User: How does this minibinder sit on its target, a Rid family hydrolase from Maricaulaceae?

Target: MKEGPHIWVSGTVAVGEDGQPFAPGDMEAQTRRCLEIIEAALKKLGADMRHVRRTRVFVTDMSAEAQAAFARAHSAVFGDCPPASALYGISALAGPDFLVEVEADAYLAADA

Starting design: GNSADYDVELIARGDRVYARVIDKESGEVWEKSEPVGISNGEIEVDLDVGDGYVVRMFAMPNPNDPDYYSVDVNIYHKDENTAEIQTFRVKKQ

The two are predicted to dock like this:
């Protein structure tokens, strides 16, 4: 959804091209998949990941191992252009094979 | 704001690394007493800083500059089950 320079990407889970959960049980792979889907949505609107200003991330596992897996995916994308980010541990997502859901807010200035 | 109120240091000692987080506002330093190993080019450190917080640091090679790590610092609050994430570029030493 875009309104002026503001773009809101709703909660994105790691859905494969076949409509099934992508890489069940793999936090890093699912995070990368969420970010790929978000990037594709942003590109359709003339933006890219560098325009993301905030992410909110909901995970079913807040263990050190899960946070490390998330960080590997997150830093690969945002290491040079980090948004304001927070991670929230929750009990469940849309299905048992989803580990992570990402919301993204972006800003695309007209003159940039 | 205080979203980037920390400094991060990664200091090589042989094949191990000392890792520190410095709170710029208070001057407080969080670090391990012993160096940590590097696993697959990555560094992971947990620092229990009291009051229900754990500072988790995940350093990995920066994809755009091989002289730097990209370092995620997760300020994990155990009681809320939430973490604020700050990301740094830290030069390899």
């Amino acid at each position: 959804m875009k309104e002026g320079p503001h773009i809101w990407v709703s909660g994105t889970v790691a859905v494969g091209e076949d409509g099934q959960p992508f890489a069940p049980g793999d936090m890093e792979a699912q995070t990368r998949r969420c970010l790929e889907i978000i990037e594709a949505a942003l590109k359709k609107l003339g933006a890219d990941m560098r325009h993301v200003r905030r992410t909110r991330v909901f995970v079913t596992d807040m263990s050190a191992e899960a946070q490390a897996a998330f960080a590997r995916a997150h830093s690969a994308v945002f290491g040079d252009c980090p948004p304001a980010s927070a991670l929230y541990g929750i009990s469940a997502l849309a299905g048992p094979d989803f580990l992570v859901e990402v919301e993204a807010d972006a800003y695309l200035a007209a003159d940039a | 704001g205080n979203s980037a109120d920390y400094d991060v240091e990664l200091i090589a000692r042989g094949d191990r690394v000392y890792a520190r987080v410095i709170d710029k506002e208070s001057g407080e330093v969080w670090e391990k007493s012993e160096p940590v190993g590097i696993s697959n080019g990555e560094i992971e450190v947990d620092l229990d800083v009291g009051d229900g917080y754990v500072v988790r640091m995940f350093a990995m090679p920066n994809p755009n500059d091989p002289d730097y790590y990209s370092v995620d610092v997760n300020i994990y609050h155990k009681d809320e089950n939430t973490a604020e994430i700050q990301t740094f570029r830290v030069k390899k030493q």

Reply: All structures and binding effects here are computed, not measured. The binder's strand 7 pairs with a target strand, the backbones of binder Asn81, Ala83 and Ile85 hydrogen-bonding to target Gly89, Leu87 and Ser85. Binder Phe58 and Met60 lie against a target helix, and binder Tyr76 rests on target Met62. Binder Glu42 and Glu44 form salt bridges with target Arg72, while binder Asn62, Asn64 and Arg89 engage target Asp80. Each variant mutates the incumbent, the best binder so far.

User: How would you categorise Y76F, A83G and I85F together?

Reply: Strongly affinity-reducing, by prediction. No reliable pose emerges. Binder Ala83 and Ile85 normally lie against target Leu87; glycine may loosen their strand and phenylalanine may crowd it, though neither mutation is isolated.

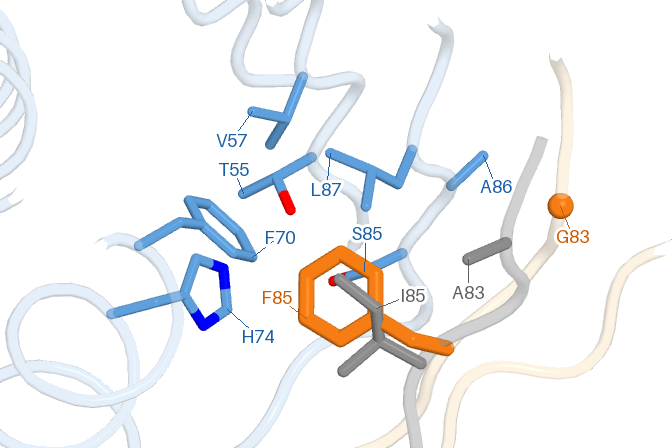
I85F and A83G near target Phe70, Ser85 and Leu87, with old side chains gray, new ones orange and target residues blue. Here and below, any dashes link polar atoms that lie close in one sampled model; the text counts only contacts that most of the models share.

User: Do E42Q, F58Y and N62D damage the interface?

Reply: Yes, predicted binding suffers, and the pose is uncertain. Glutamine lacks the charge that pairs with target Arg72, tyrosine adds a hydroxyl near the helix, and aspartate could repel target Asp80.

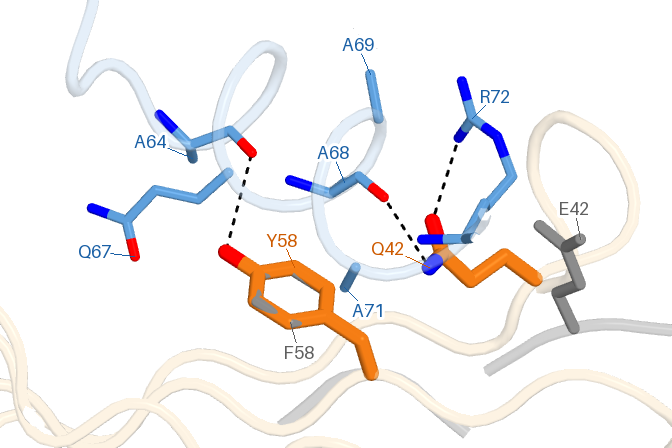
F58Y and E42Q beside target Gln67, Ala68, Ala71 and Arg72.

User: Is binding better after D46G, Y76E and A83S?

Reply: No, it is predicted to be far worse, with no dependable placement. Binder Asp46 only grazes target Ala64, so the likelier cost is putting polar groups against the target's hydrophobic Met62 and Leu87.

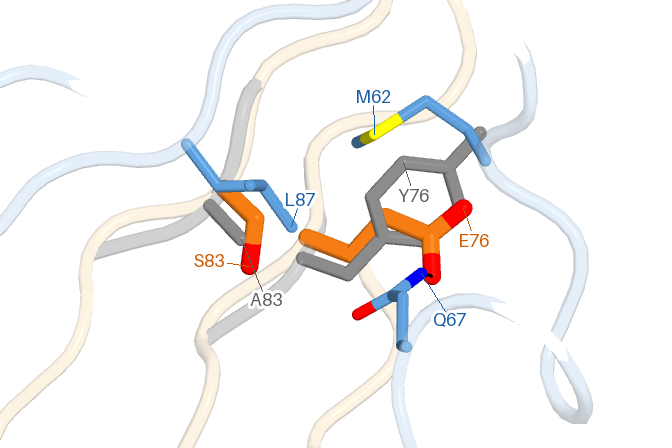
A83S and Y76E with target Met62, Gln67 and Leu87.

User: Are D46E, N81S and I85V neutral for binding?

Reply: No, they are modelled as highly detrimental, and the new contacts are unclear. Shorter side chains may weaken the packing of binder Asn81 on target Met62 and binder Ile85 on target Phe70 and Leu87.

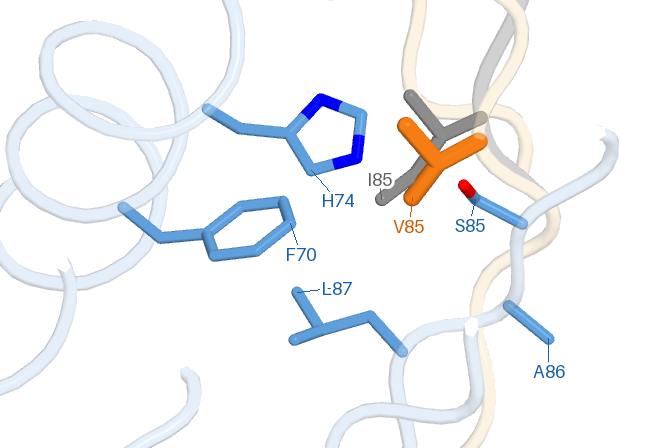
I85V near target Phe70, Ser85 and Leu87.

User: Which category fits R56M?

Reply: Affinity-neutral in the prediction, so the incumbent stays. Methionine still touches target Gln67 but gives up arginine's contact with target Ala64 and its hydrogen bond to the target Met62 backbone. That bond appears dispensable.

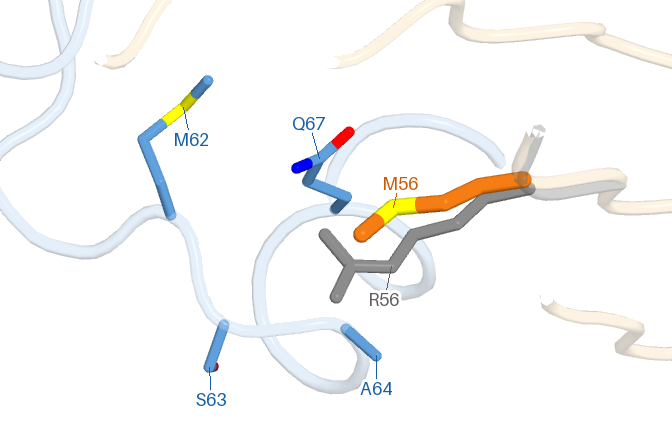
R56M beside target Met62, Ala64 and Gln67.

User: Do E44F, A83V and I85L harm the interface?

Reply: No, binding is expected to hold about level, and the incumbent remains. Valine adds contact with target Met62, leucine keeps isoleucine's partners, and the strands stay paired. Binder Glu44's salt bridge goes, as does binder Arg56's hydrogen bond. The paired strand seems to tolerate modest aliphatic changes.

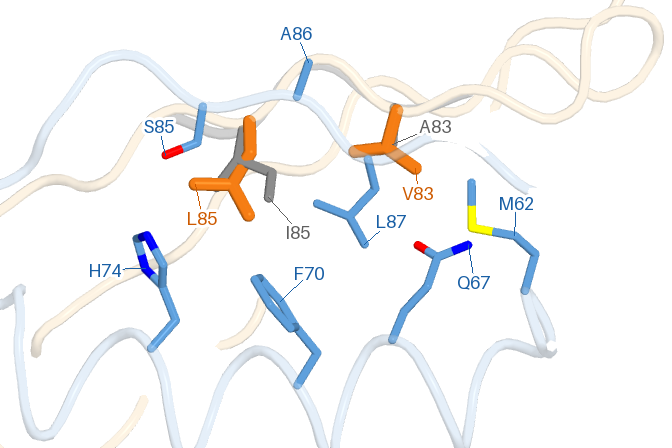
I85L and A83V with target Met62, Phe70 and Leu87.

User: Is binding better after E9D, E28R and K91R, or not?

Reply: Better, yes, by prediction, and this becomes the incumbent. None of these positions steadily touches the target before or after. Elsewhere, binder Ser70 and Asp72 settle against target Ser75, the aspartate also against target His74, while binder Met60 leaves that serine and binder Arg56 loses its hydrogen bond. These shifts do not clearly explain the gain.

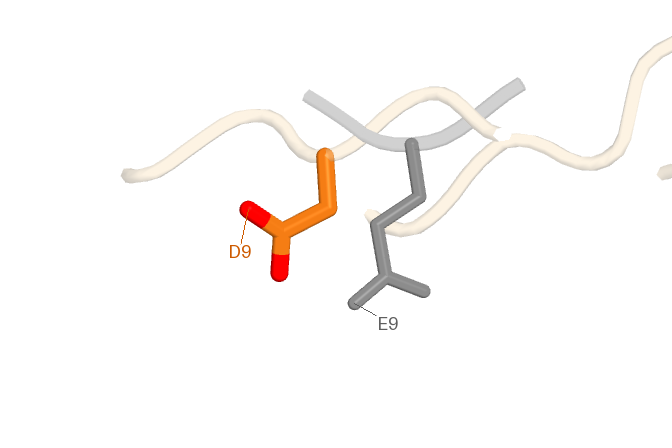
E9D, with the old binder laid onto the new pose and no target residue close enough to draw.

User: Is combining N64H, A83Y and T87Q neutral?

Reply: No, the computed effect is very detrimental, leaving no trustworthy pose. Tyrosine may be too bulky for the strand pairing. The other mutations could disturb binder Asn64's bond to target Asp80 and binder Thr87's fit against target Phe78 and Pro82.

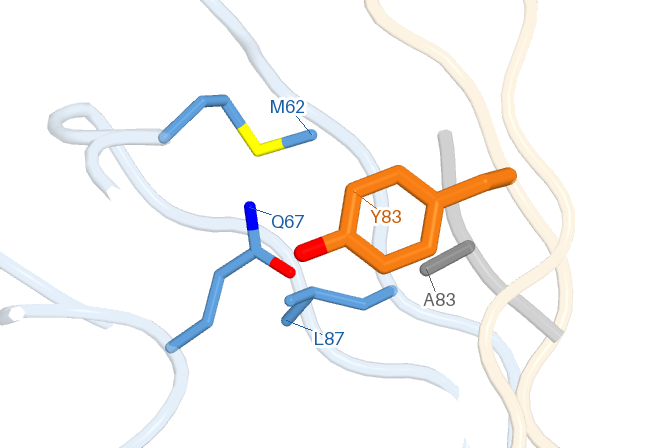
A83Y near target Met62, Gln67 and Leu87.

User: How would you classify M60I?

Reply: Affinity-enhancing, as modelled, and it is carried forward. Isoleucine touches target Arg72 and Ala76, just as methionine does in the previous incumbent. Its branched, less flexible side chain may fit that helix surface at a lower cost in mobility.

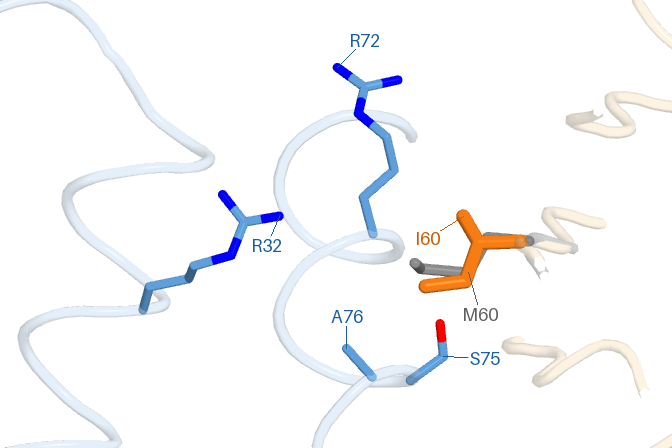
M60I beside target Arg72, Ser75 and Ala76.

User: Would N62R, T87F and R89N damage the interface?

Reply: Yes, predicted binding suffers badly, and the binder cannot be placed reliably. Binder Asn62 and Arg89, both partners of target Asp80, are replaced, and phenylalanine may overfill threonine's spot against target Pro82.

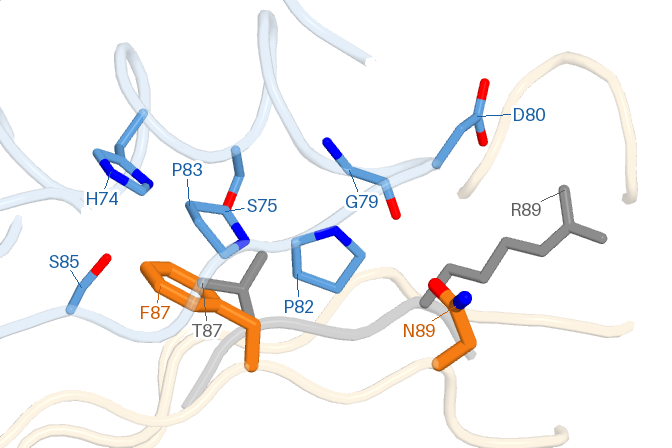
T87F and R89N near target His74, Asp80 and Pro82.

User: Does binding improve with E44I, N62Y and N74G?

Reply: No, it is computed to be far worse, with the pose unresolved. Binder Glu44 now only brushes target Ala68, so the likelier losses are the asparagines' hydrogen bonds to target Asp80 and Gln67. Glycine may also destabilise binder strand 6.

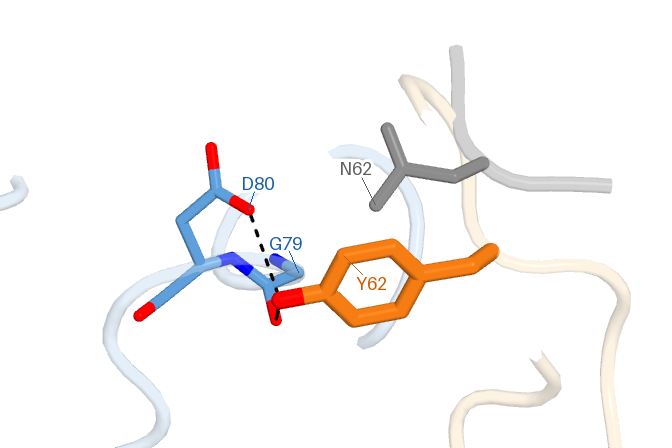
N62Y beside target Gly79 and Asp80.

User: Are N62A, Y76G and T87S neutral?

Reply: No, they are predicted to be severely detrimental. Serine keeps threonine's contacts, but alanine loses target Asp80 and glycine loses target Met62. Binder Asn64 and Arg56 also let go, and extra packing by binder Asn81 and Arg89 apparently cannot compensate.

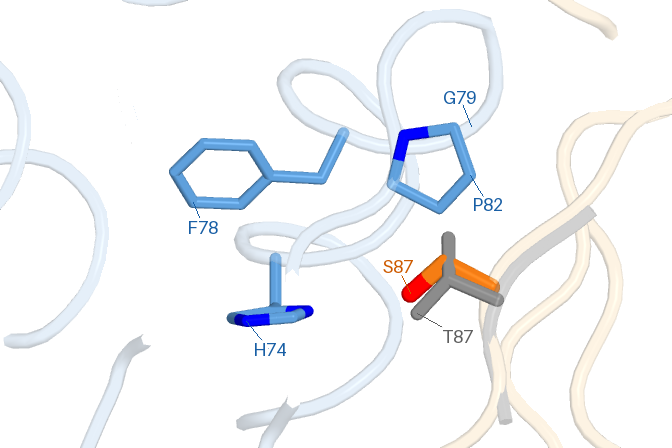
T87S with target Phe78 and Pro82.

User: Where do F58L, N62H and A83M fall?

Reply: They are sharply affinity-reducing in the prediction, which yields no credible pose. Leucine may cover less helix than phenylalanine, histidine may miss target Asp80, and methionine may crowd the pairing at target Leu87.

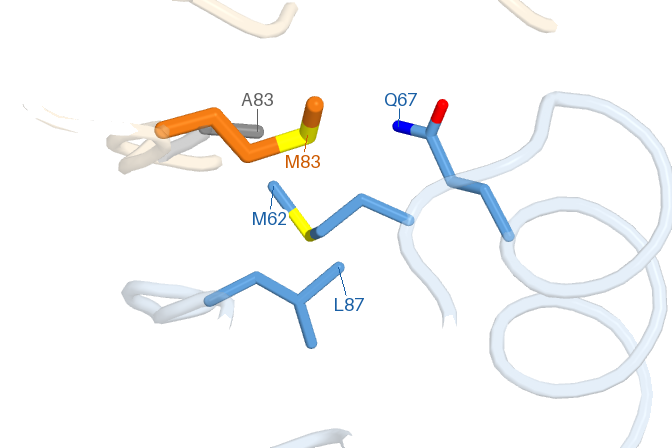
A83M near target Met62, Gln67 and Leu87.

User: Can you tell whether E42M, N62Q and P63A hurt the interface?

Reply: Yes, modelled binding suffers. Methionine touches target Ala68 and Arg72 without the salt bridge, glutamine bonds to target Ser75 instead of Asp80, and alanine loses proline's contact with target Ala76. Binder Ile60 shifts and binder Asn64 releases target Asp80, suggesting that the loop loses its anchor.

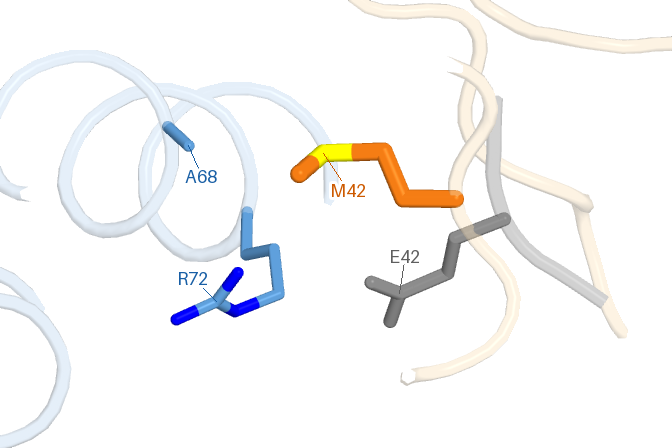
E42M beside target Ala68 and Arg72.

User: Is binding better with E42D, F58L and P63R?

Reply: No, it is expected to be far worse, although aspartate keeps the salt bridge and arginine bonds to the backbone of target Ala76. Leucine touches target Ala71 and Arg72 but loses phenylalanine's contacts with target Gln67 and Ala68. That, or losing proline's rigidity, may be the cost.

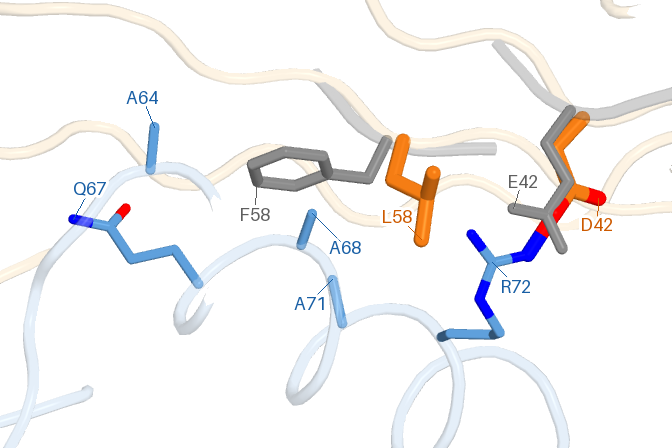
F58L and E42D with target Gln67, Ala68, Ala71 and Arg72.

User: Are D46S, V73A and N74V neutral as far as binding goes?

Reply: No, they are predicted to be beneficial, giving a new incumbent. Binder positions 46 and 73 make no lasting contact before or after. Binder Val74 rests against target Gln67 in place of asparagine's hydrogen bond, and binder Arg56 now bonds to that glutamine. Binder Asn81 also gains packing on target Gly89. The exchange may help, but no mutation can be credited alone.

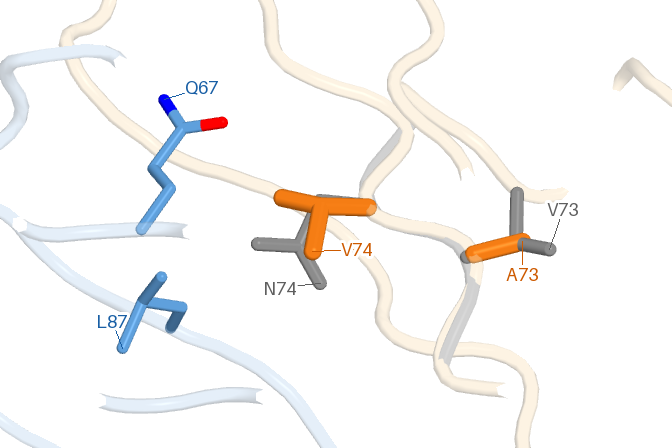
N74V and V73A near target Gln67 and Leu87.

User: Which design is best overall?

Reply: This incumbent, which carries E9D, E28R, D46S, M60I, V73A, N74V and K91R. It has a confidently modelled interface and is predicted to bind far better than the start.

Final design: GNSADYDVDLIARGDRVYARVIDKESGRVWEKSEPVGISNGEIEVSLDVGDGYVVRMFAIPNPNDPDYYSVDAVIYHKDENTAEIQTFRVRKQ

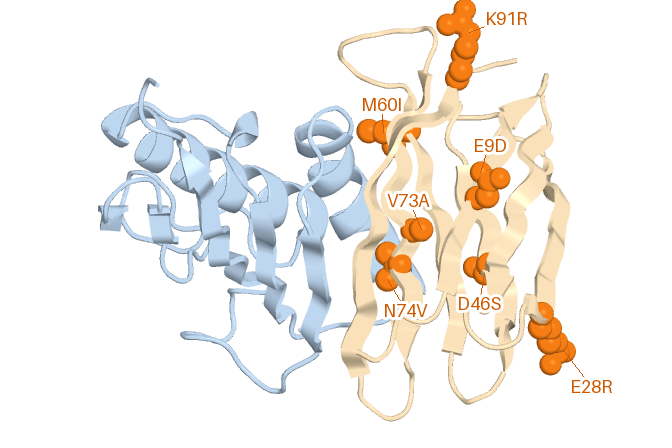
The final complex, with the target pale blue, the binder pale orange and side chains that differ from the start as orange spheres.

User: What does this target want from a binder?

Reply: The predictions favor a strand paired with target Ser85 to Gly89, with alanine or valine at binder position 83, isoleucine or leucine at 85, and a compact residue such as threonine at 87. They favor binder Tyr76 and Asn81 against target Met62, and hydrophobic cover for the helix from binder Phe58, Ile60 and possibly Val74. The preferred polar anchors are an acid at binder position 42 for target Arg72, and binder Asn62, Asn64 and Arg89 around target Asp80, with binder Pro63 kept in that loop.

They disfavor glycine at contacting strand positions, bulky side chains at binder positions 83 and 87, shrinking binder Phe58, and replacing binder Asn62. These warnings come from combined mutations, so each position's share remains an inference.